# Editing a minibinder against a quinol monooxygenase

The target was a quinol monooxygenase from Bacteroidota.

Target sequence: MNTESVYVFAKWQVKEGQLDAVLELLQEVAAKSREEEGNLFYNLHQSKQDANTLMLYEGYISEAAVEVHRNAVYFQELVIGKIVPLLQNREVVVTAQI

Starting binder: VPMNVEELDRQYFAIVAELADALGPDSAEFKELHEALIGEHSNVRRQLLSPEVSEEQKREHFDDFVRFVAFLRKRKVEEARRRAAR

This is the structural model for those sequences.
């Protein structure tokens, strides 16, 4: 049983010309992520120096809650199935607060 | 050596074949899922072959793909097979 909160930092570099499509999908993803019982927050940020670079900062009550999130139907359909193909690159780091 | 690329390809071809069999290769549902798989497979494959992507990030991308395959198998292939067995 993991009782420590987990925090996820993601950097998404959106393909040229695809930003509006990604942002539209991301609105639904954020709303559904925040409805998850184990989600603490889901914060979206856009780089001030490169509009196609998005930073996501997410909080979950446990590692198990992150796994629930990653296996959710909406996540698989929207993030993996639709958004990721529109990204040039992405980086995801799962962290514990120190 | 990008050993995860061979496994990625294996996973991709396996799930495509399973979906085609369970849903019918001409069905609208199969065609939609296949399109998503083509895009995801191409994206992850490019990342796994990139010298600019760290090994940790390559692992994350590969694991995301494996989860997607598992999702499709459970929600699409297995459910269709159970209905057909009736």
């Amino acid at each position: 049983m993991n009782t420590e909160s987990v925090y996820v930092f993601a950097k998404w570099q959106v393909k040229e010309g695809q930003l509006d499509a990604v942002l539209e999908l991301l609105q639904e993803v954020a709303a559904k992520s925040r409805e998850e019982e184990g989600n603490l927050f889901y914060n979206l940020h856009q780089s001030k120096q490169d509009a196609n670079t998005l930073m996501l900062y997410e909080g979950y009550i446990s590692e198990a809650a992150v796994e629930v999130h990653r296996n959710a139907v909406y996540f698989q359909e929207l993030v993996i199935g639709k958004i990721v193909p529109l990204l040039q690159n992405r980086e995801v780091v799962v962290t514990a607060q120190i | 050596v990008p050993m995860n690329v061979e496994e990625l390809d294996r996973q991709y071809f396996a799930i495509v074949a399973e979906l085609a069999d369970a849903l019918g290769p001409d069905s609208a549902e199969f065609k939609e899922l296949h399109e998503a798989l083509i895009g995801e497979h191409s994206n992850v494959r490019r990342q796994l072959l990139s010298p600019e992507v760290s090994e940790e990030q390559k692992r994350e991308h590969f694991d995301d793909f494996v989860r997607f395959v598992a999702f499709l198998r459970k929600r699409k292939v297995e459910e269709a097979r159970r209905r057909a067995a009736r």

All structures and binding effects described here were computed by a prediction model, and none was measured at the bench.

## Along binder helix 3

The first candidate put asparagine in place of both His61 and Arg67. His61 had rested on target Arg90 and hydrogen-bonded to its backbone, while Arg67 lay against the like-charged target Arg70. The predicted call was reduced binding. No reliable pose emerged, and the two edits' effects could not be separated.

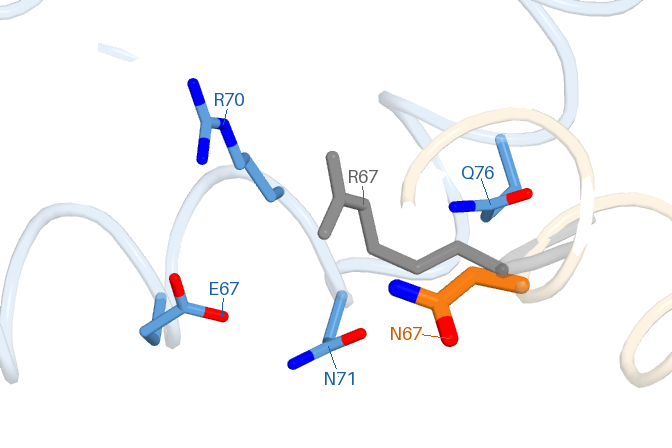
Asparagine in place of Arg67 near target Glu67, Arg70 and Asn71, with the old side chain gray, the new one orange and target residues blue. The close-ups each come from a single predicted structure, whose polar contacts are dashed; the text counts only contacts that most of the models share.

Next came arginine in place of Gln57, which had touched target Glu91 and hydrogen-bonded to the backbone of target Val92. With this edit, the binder was predicted to hold far more loosely. Its placement became uncertain, perhaps because the longer arginine could not reproduce that backbone bond.

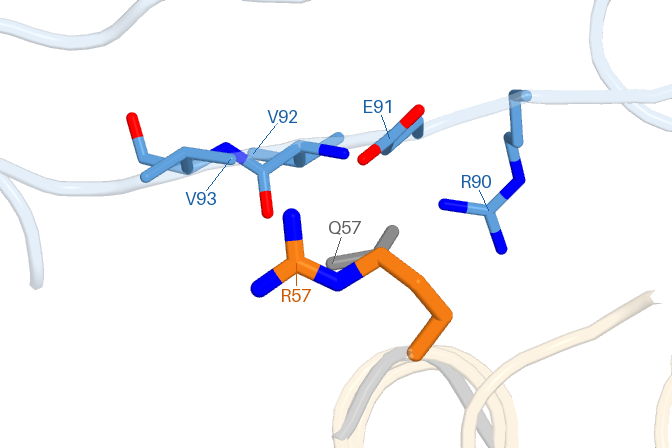
Arginine in place of Gln57, overlaid on the parent's pose beside target Glu91 and Val92.

Glutamine in place of Phe71 changed a ring that had lain across target Val73, Gln76 and Glu77. In silico, affinity fell sharply. The model found no convincing arrangement, suggesting that a polar amide could not replace the broad nonpolar ring.

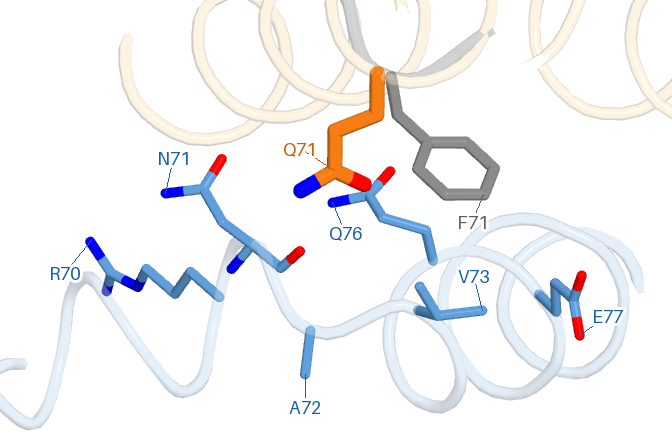
Glutamine in place of Phe71, overlaid on the parent's pose near target Val73, Gln76 and Glu77.

Leucine went in place of Glu60, the salt-bridge partner of target Arg70. The predicted outcome for target engagement was an improvement. Leu60 settled against target Val92, and this hydrophobic contact was probably worth more than a charge pair competing with water. This candidate became the parent sequence, the basis for further edits and comparisons.

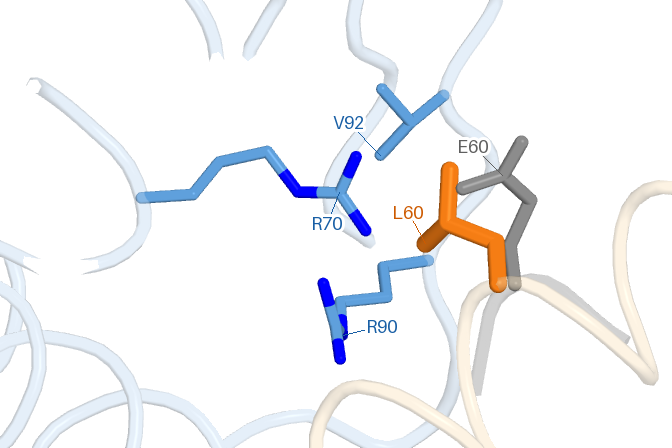
Leucine in place of Glu60, with target Arg70, Arg90 and Val92.

Valine in place of Phe68 was paired with serine in place of Phe71. The first ring had covered target Ile80 and Gly81, the second target Val73, Gln76 and Glu77. The computed takeaway was that binding deteriorated badly. No dependable complex was modelled; shrinking both side chains probably removed too much packing surface.

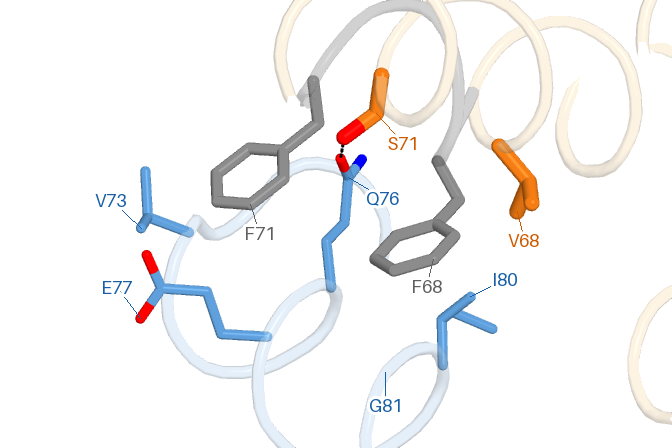
Valine in place of Phe68 and serine in place of Phe71, with target Val73, Gln76, Glu77, Ile80 and Gly81.

## Across the target's helical face

On binder helix 2, arginine was tried in place of Glu40, which had only grazed target Ile80, Val84 and Pro85. The prediction came back as greatly reduced binding, without a trustworthy pose. Those faint contacts did not explain so large a loss.

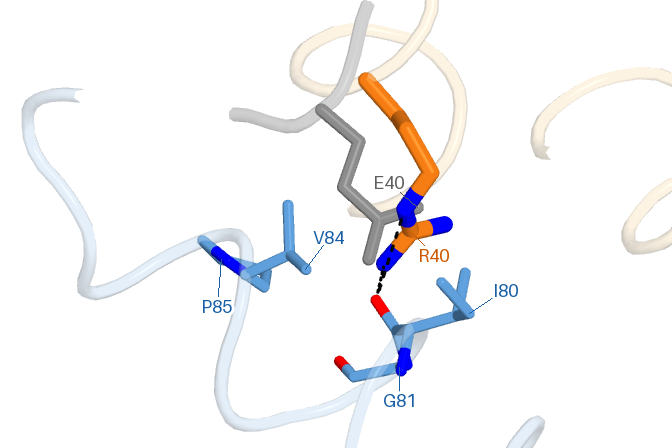
Arginine in place of Glu40, with target Ile80, Val84 and Pro85.

Alanine in place of Glu32 trimmed a helix 2 side chain that had just reached target Lys82. Once edited, the binder was expected to bind about as before. Ala32 made no lasting target contact, suggesting a peripheral position, and the edit was not kept.

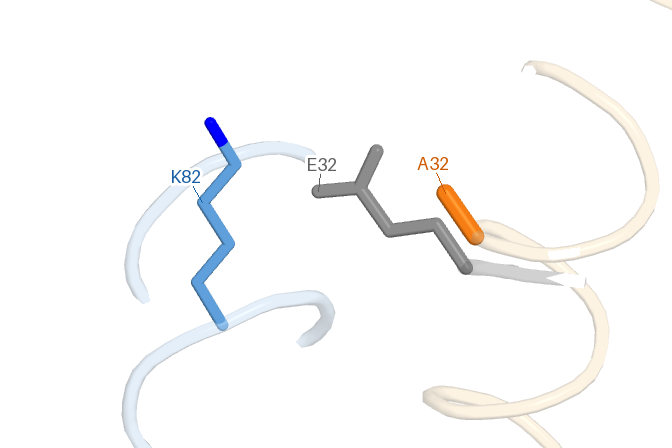
Alanine in place of Glu32, with target Lys82.

The next candidate combined lysine in place of Arg67 with methionine in place of Phe68. In the parent sequence, Arg67 formed a salt bridge with target Glu67 and leaned on target Arg70, while Phe68 covered target Ile80 and Gly81. Computed affinity dropped steeply, and the binder could not be placed with confidence. Charge and hydrophobicity were preserved, so side-chain shape may have mattered at either position or both.

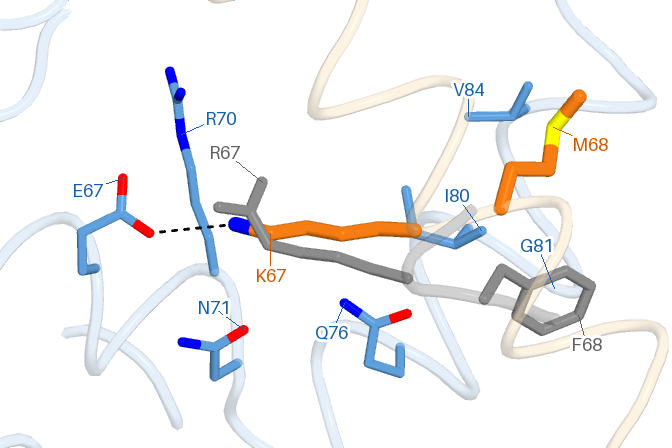
Lysine in place of Arg67 and methionine in place of Phe68, with target Glu67, Arg70, Ile80 and Gly81.

Glutamine in place of Glu40 neutralized the side chain that brushed target Ile80, Val84 and Pro85. The modelled outcome was essentially no change. Gln40 hydrogen-bonded to the backbone of target Ile80 and packed against that residue and Pro85. A surface hydrogen bond often just replaces one to water, which might explain the lack of gain. The parent sequence kept Glu40.

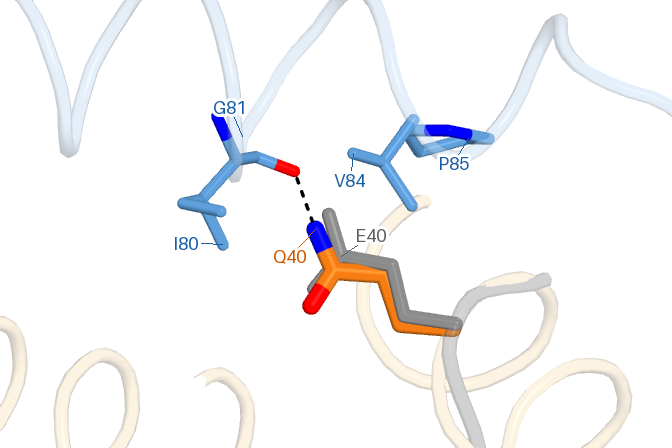
Glutamine in place of Glu40, with target Ile80, Val84 and Pro85.

Valine in place of Leu60 came with lysine in place of Phe71. Leu60 had touched target Val92, and Phe71 the patch around target Val73. The takeaway was a severe deterioration in predicted binding. The pose was unresolved; valine's shorter reach, a charge replacing the ring, or both could have been responsible.

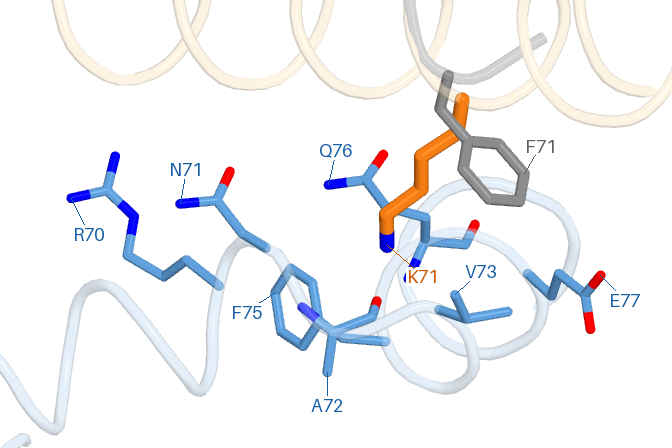
Lysine in place of Phe71, overlaid on the parent's pose near target Val73, Gln76 and Glu77.

## Around target Arg90 and Arg70

Aspartate was examined in place of His61, which had packed against target Arg90 and hydrogen-bonded to it, backbone included. The predicted call was much weaker binding. Yet Asp61 formed a salt bridge with that arginine, binder Arg75 gained another with target Glu77, and binder Ala36 met target Pro85. These additions apparently could not repay the loss of histidine's backbone bond and packing.

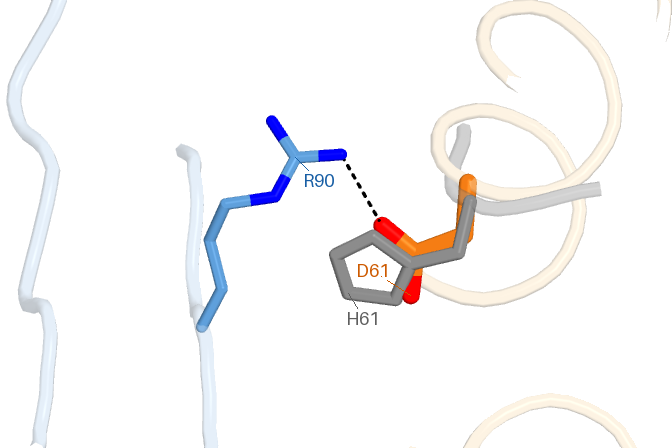
Aspartate in place of His61, with target Arg90.

Tryptophan in place of Arg67 altered the residue that paired with target Glu67 and lay along target Arg70. Carrying this edit, the binder was modelled as binding far more loosely. No credible pose resulted, possibly because the bulky, neutral ring fitted poorly and could not form the salt bridge.

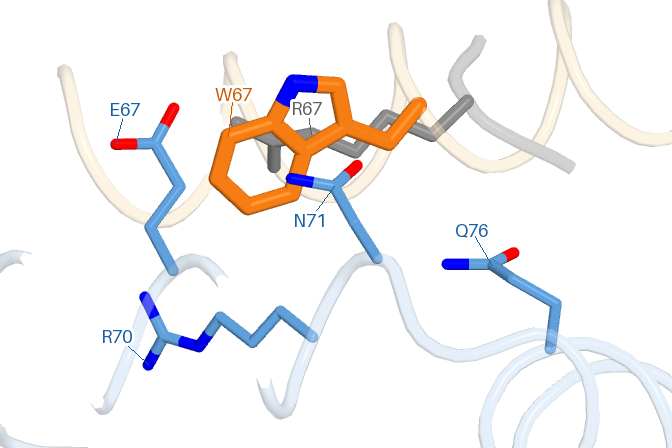
Tryptophan in place of Arg67, with target Glu67, Arg70, Asn71 and Gln76.

Histidine in place of Arg67 put a smaller ring at the same site beside target Glu67 and Arg70. In silico, it lowered affinity. His67 merely skimmed target Gln76, consistent with this position needing arginine's reach and positive charge.

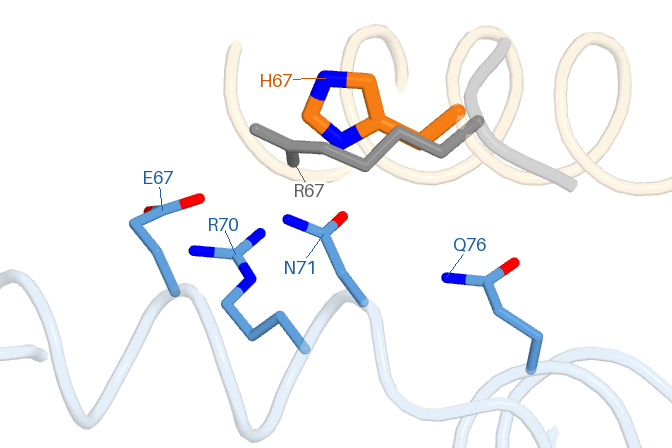
Histidine in place of Arg67, with target Glu67, Arg70, Asn71 and Gln76.

## Where the target's helix leads into its strand

Phenylalanine went in place of Asn43, a helix 2 residue in faint contact with target Val84 and Gln88. The outcome for predicted engagement was a gain. Phe43 lay against target Asn89 and Arg90, probably filling space that asparagine had left open. The edit joined Leu60 in the parent sequence.

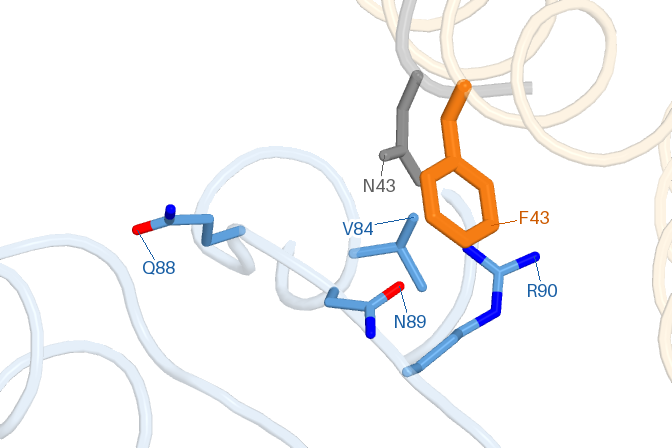
Phenylalanine in place of Asn43, with target Val84, Gln88, Asn89 and Arg90.

Tyrosine in place of Phe68 accompanied histidine in place of Arg75, both on helix 3. Phe68 had covered target Ile80 and Gly81, whereas Arg75 hardly reached target Val73. The computed takeaway was that binding improved greatly. Tyr68 kept the ring's contacts and added target Gln76, while His75 remained marginal. Elsewhere, binder Glu40 traded a salt bridge with target Arg90 for packing against target Ile80, binder Phe43 reached target Val84, and binder Arg46 approached the like-charged target Lys15. Tyrosine's wider coverage was a plausible reason, but neither edit was tested alone. Both entered the parent sequence.

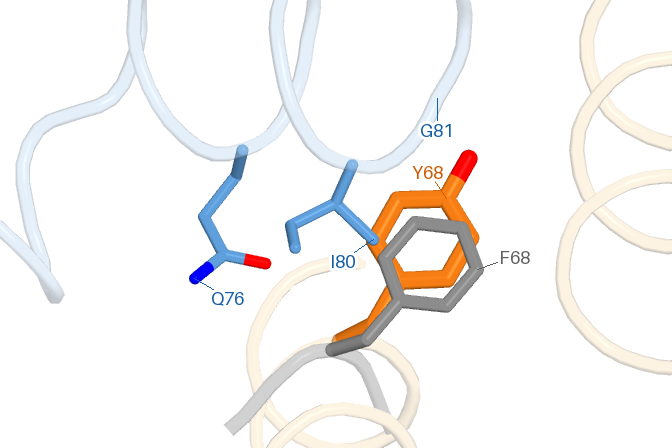
Tyrosine in place of Phe68, with target Gln76, Ile80 and Gly81.

Lysine was put in place of both Phe43 and Arg46. Phe43 had contacted target Val84, Leu87, Asn89 and Arg90; Arg46, near target Lys15, had hydrogen-bonded to the backbone of target Leu87 and Gln88. The predicted call was a large reduction in binding. Lys43 bonded to the backbone of target Val84 and Leu87, but Lys46 held no steady contact. Binder Ala36, Glu40 and Lys76 also lost their respective contacts with target Gly81, Ile80 and Glu77. Losing the ring's packing together with arginine's bonds may have loosened the wider interface.

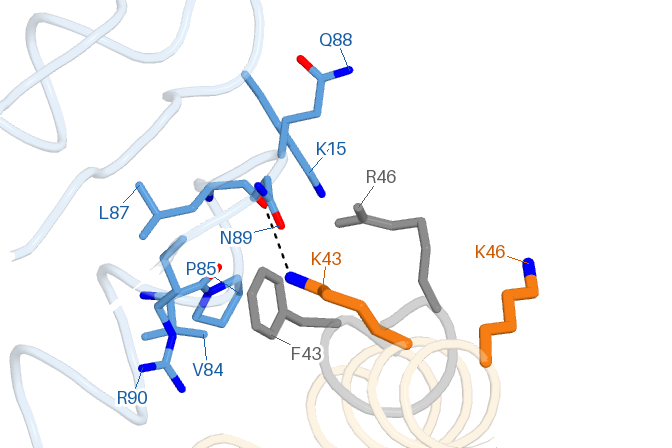
Lysine in place of Phe43 and Arg46, with target Lys15, Val84, Leu87, Gln88, Asn89 and Arg90.

## The whole interface

The best design carried Phe43, Leu60, Tyr68 and His75. It had a confidently modelled interface and was predicted to bind far better than the starting binder.

Final binder: VPMNVEELDRQYFAIVAELADALGPDSAEFKELHEALIGEHSFVRRQLLSPEVSEEQKRLHFDDFVRYVAFLRKHKVEEARRRAAR

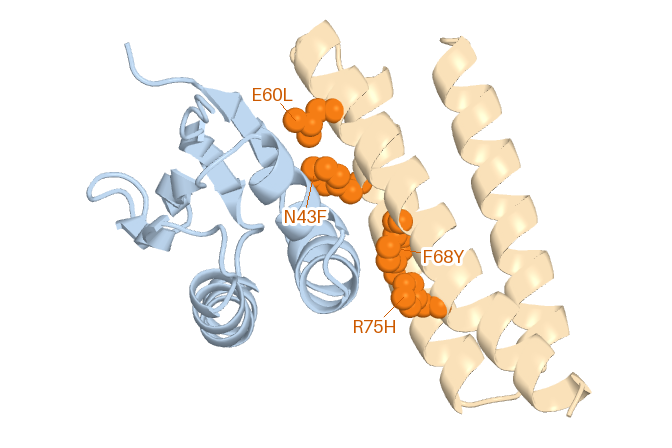
The final complex, with the target pale blue, the binder pale orange and side chains that differ from the start as orange spheres.

Along the target's strand, the predictions favored backbone hydrogen bonds from binder Arg46, Gln57 and His61, flanked by an aromatic ring at binder position 43 and leucine at 60. Binder Asp64 paired with target Arg90 but was never varied. Against the target's helical face, they favored arginine at binder position 67, phenylalanine at 71, and tyrosine at 68 together with histidine at 75.

The binder tolerated alanine at 32 and glutamine at 40 without predicted benefit. The predictions disfavored arginine at 40 or 57, aspartate at 61, histidine or tryptophan at 67, and every candidate that removed an aromatic ring from 43, 68 or 71, although most of those carried a second edit. Overall, they favored close packing and preserved backbone bonds over simply adding salt bridges.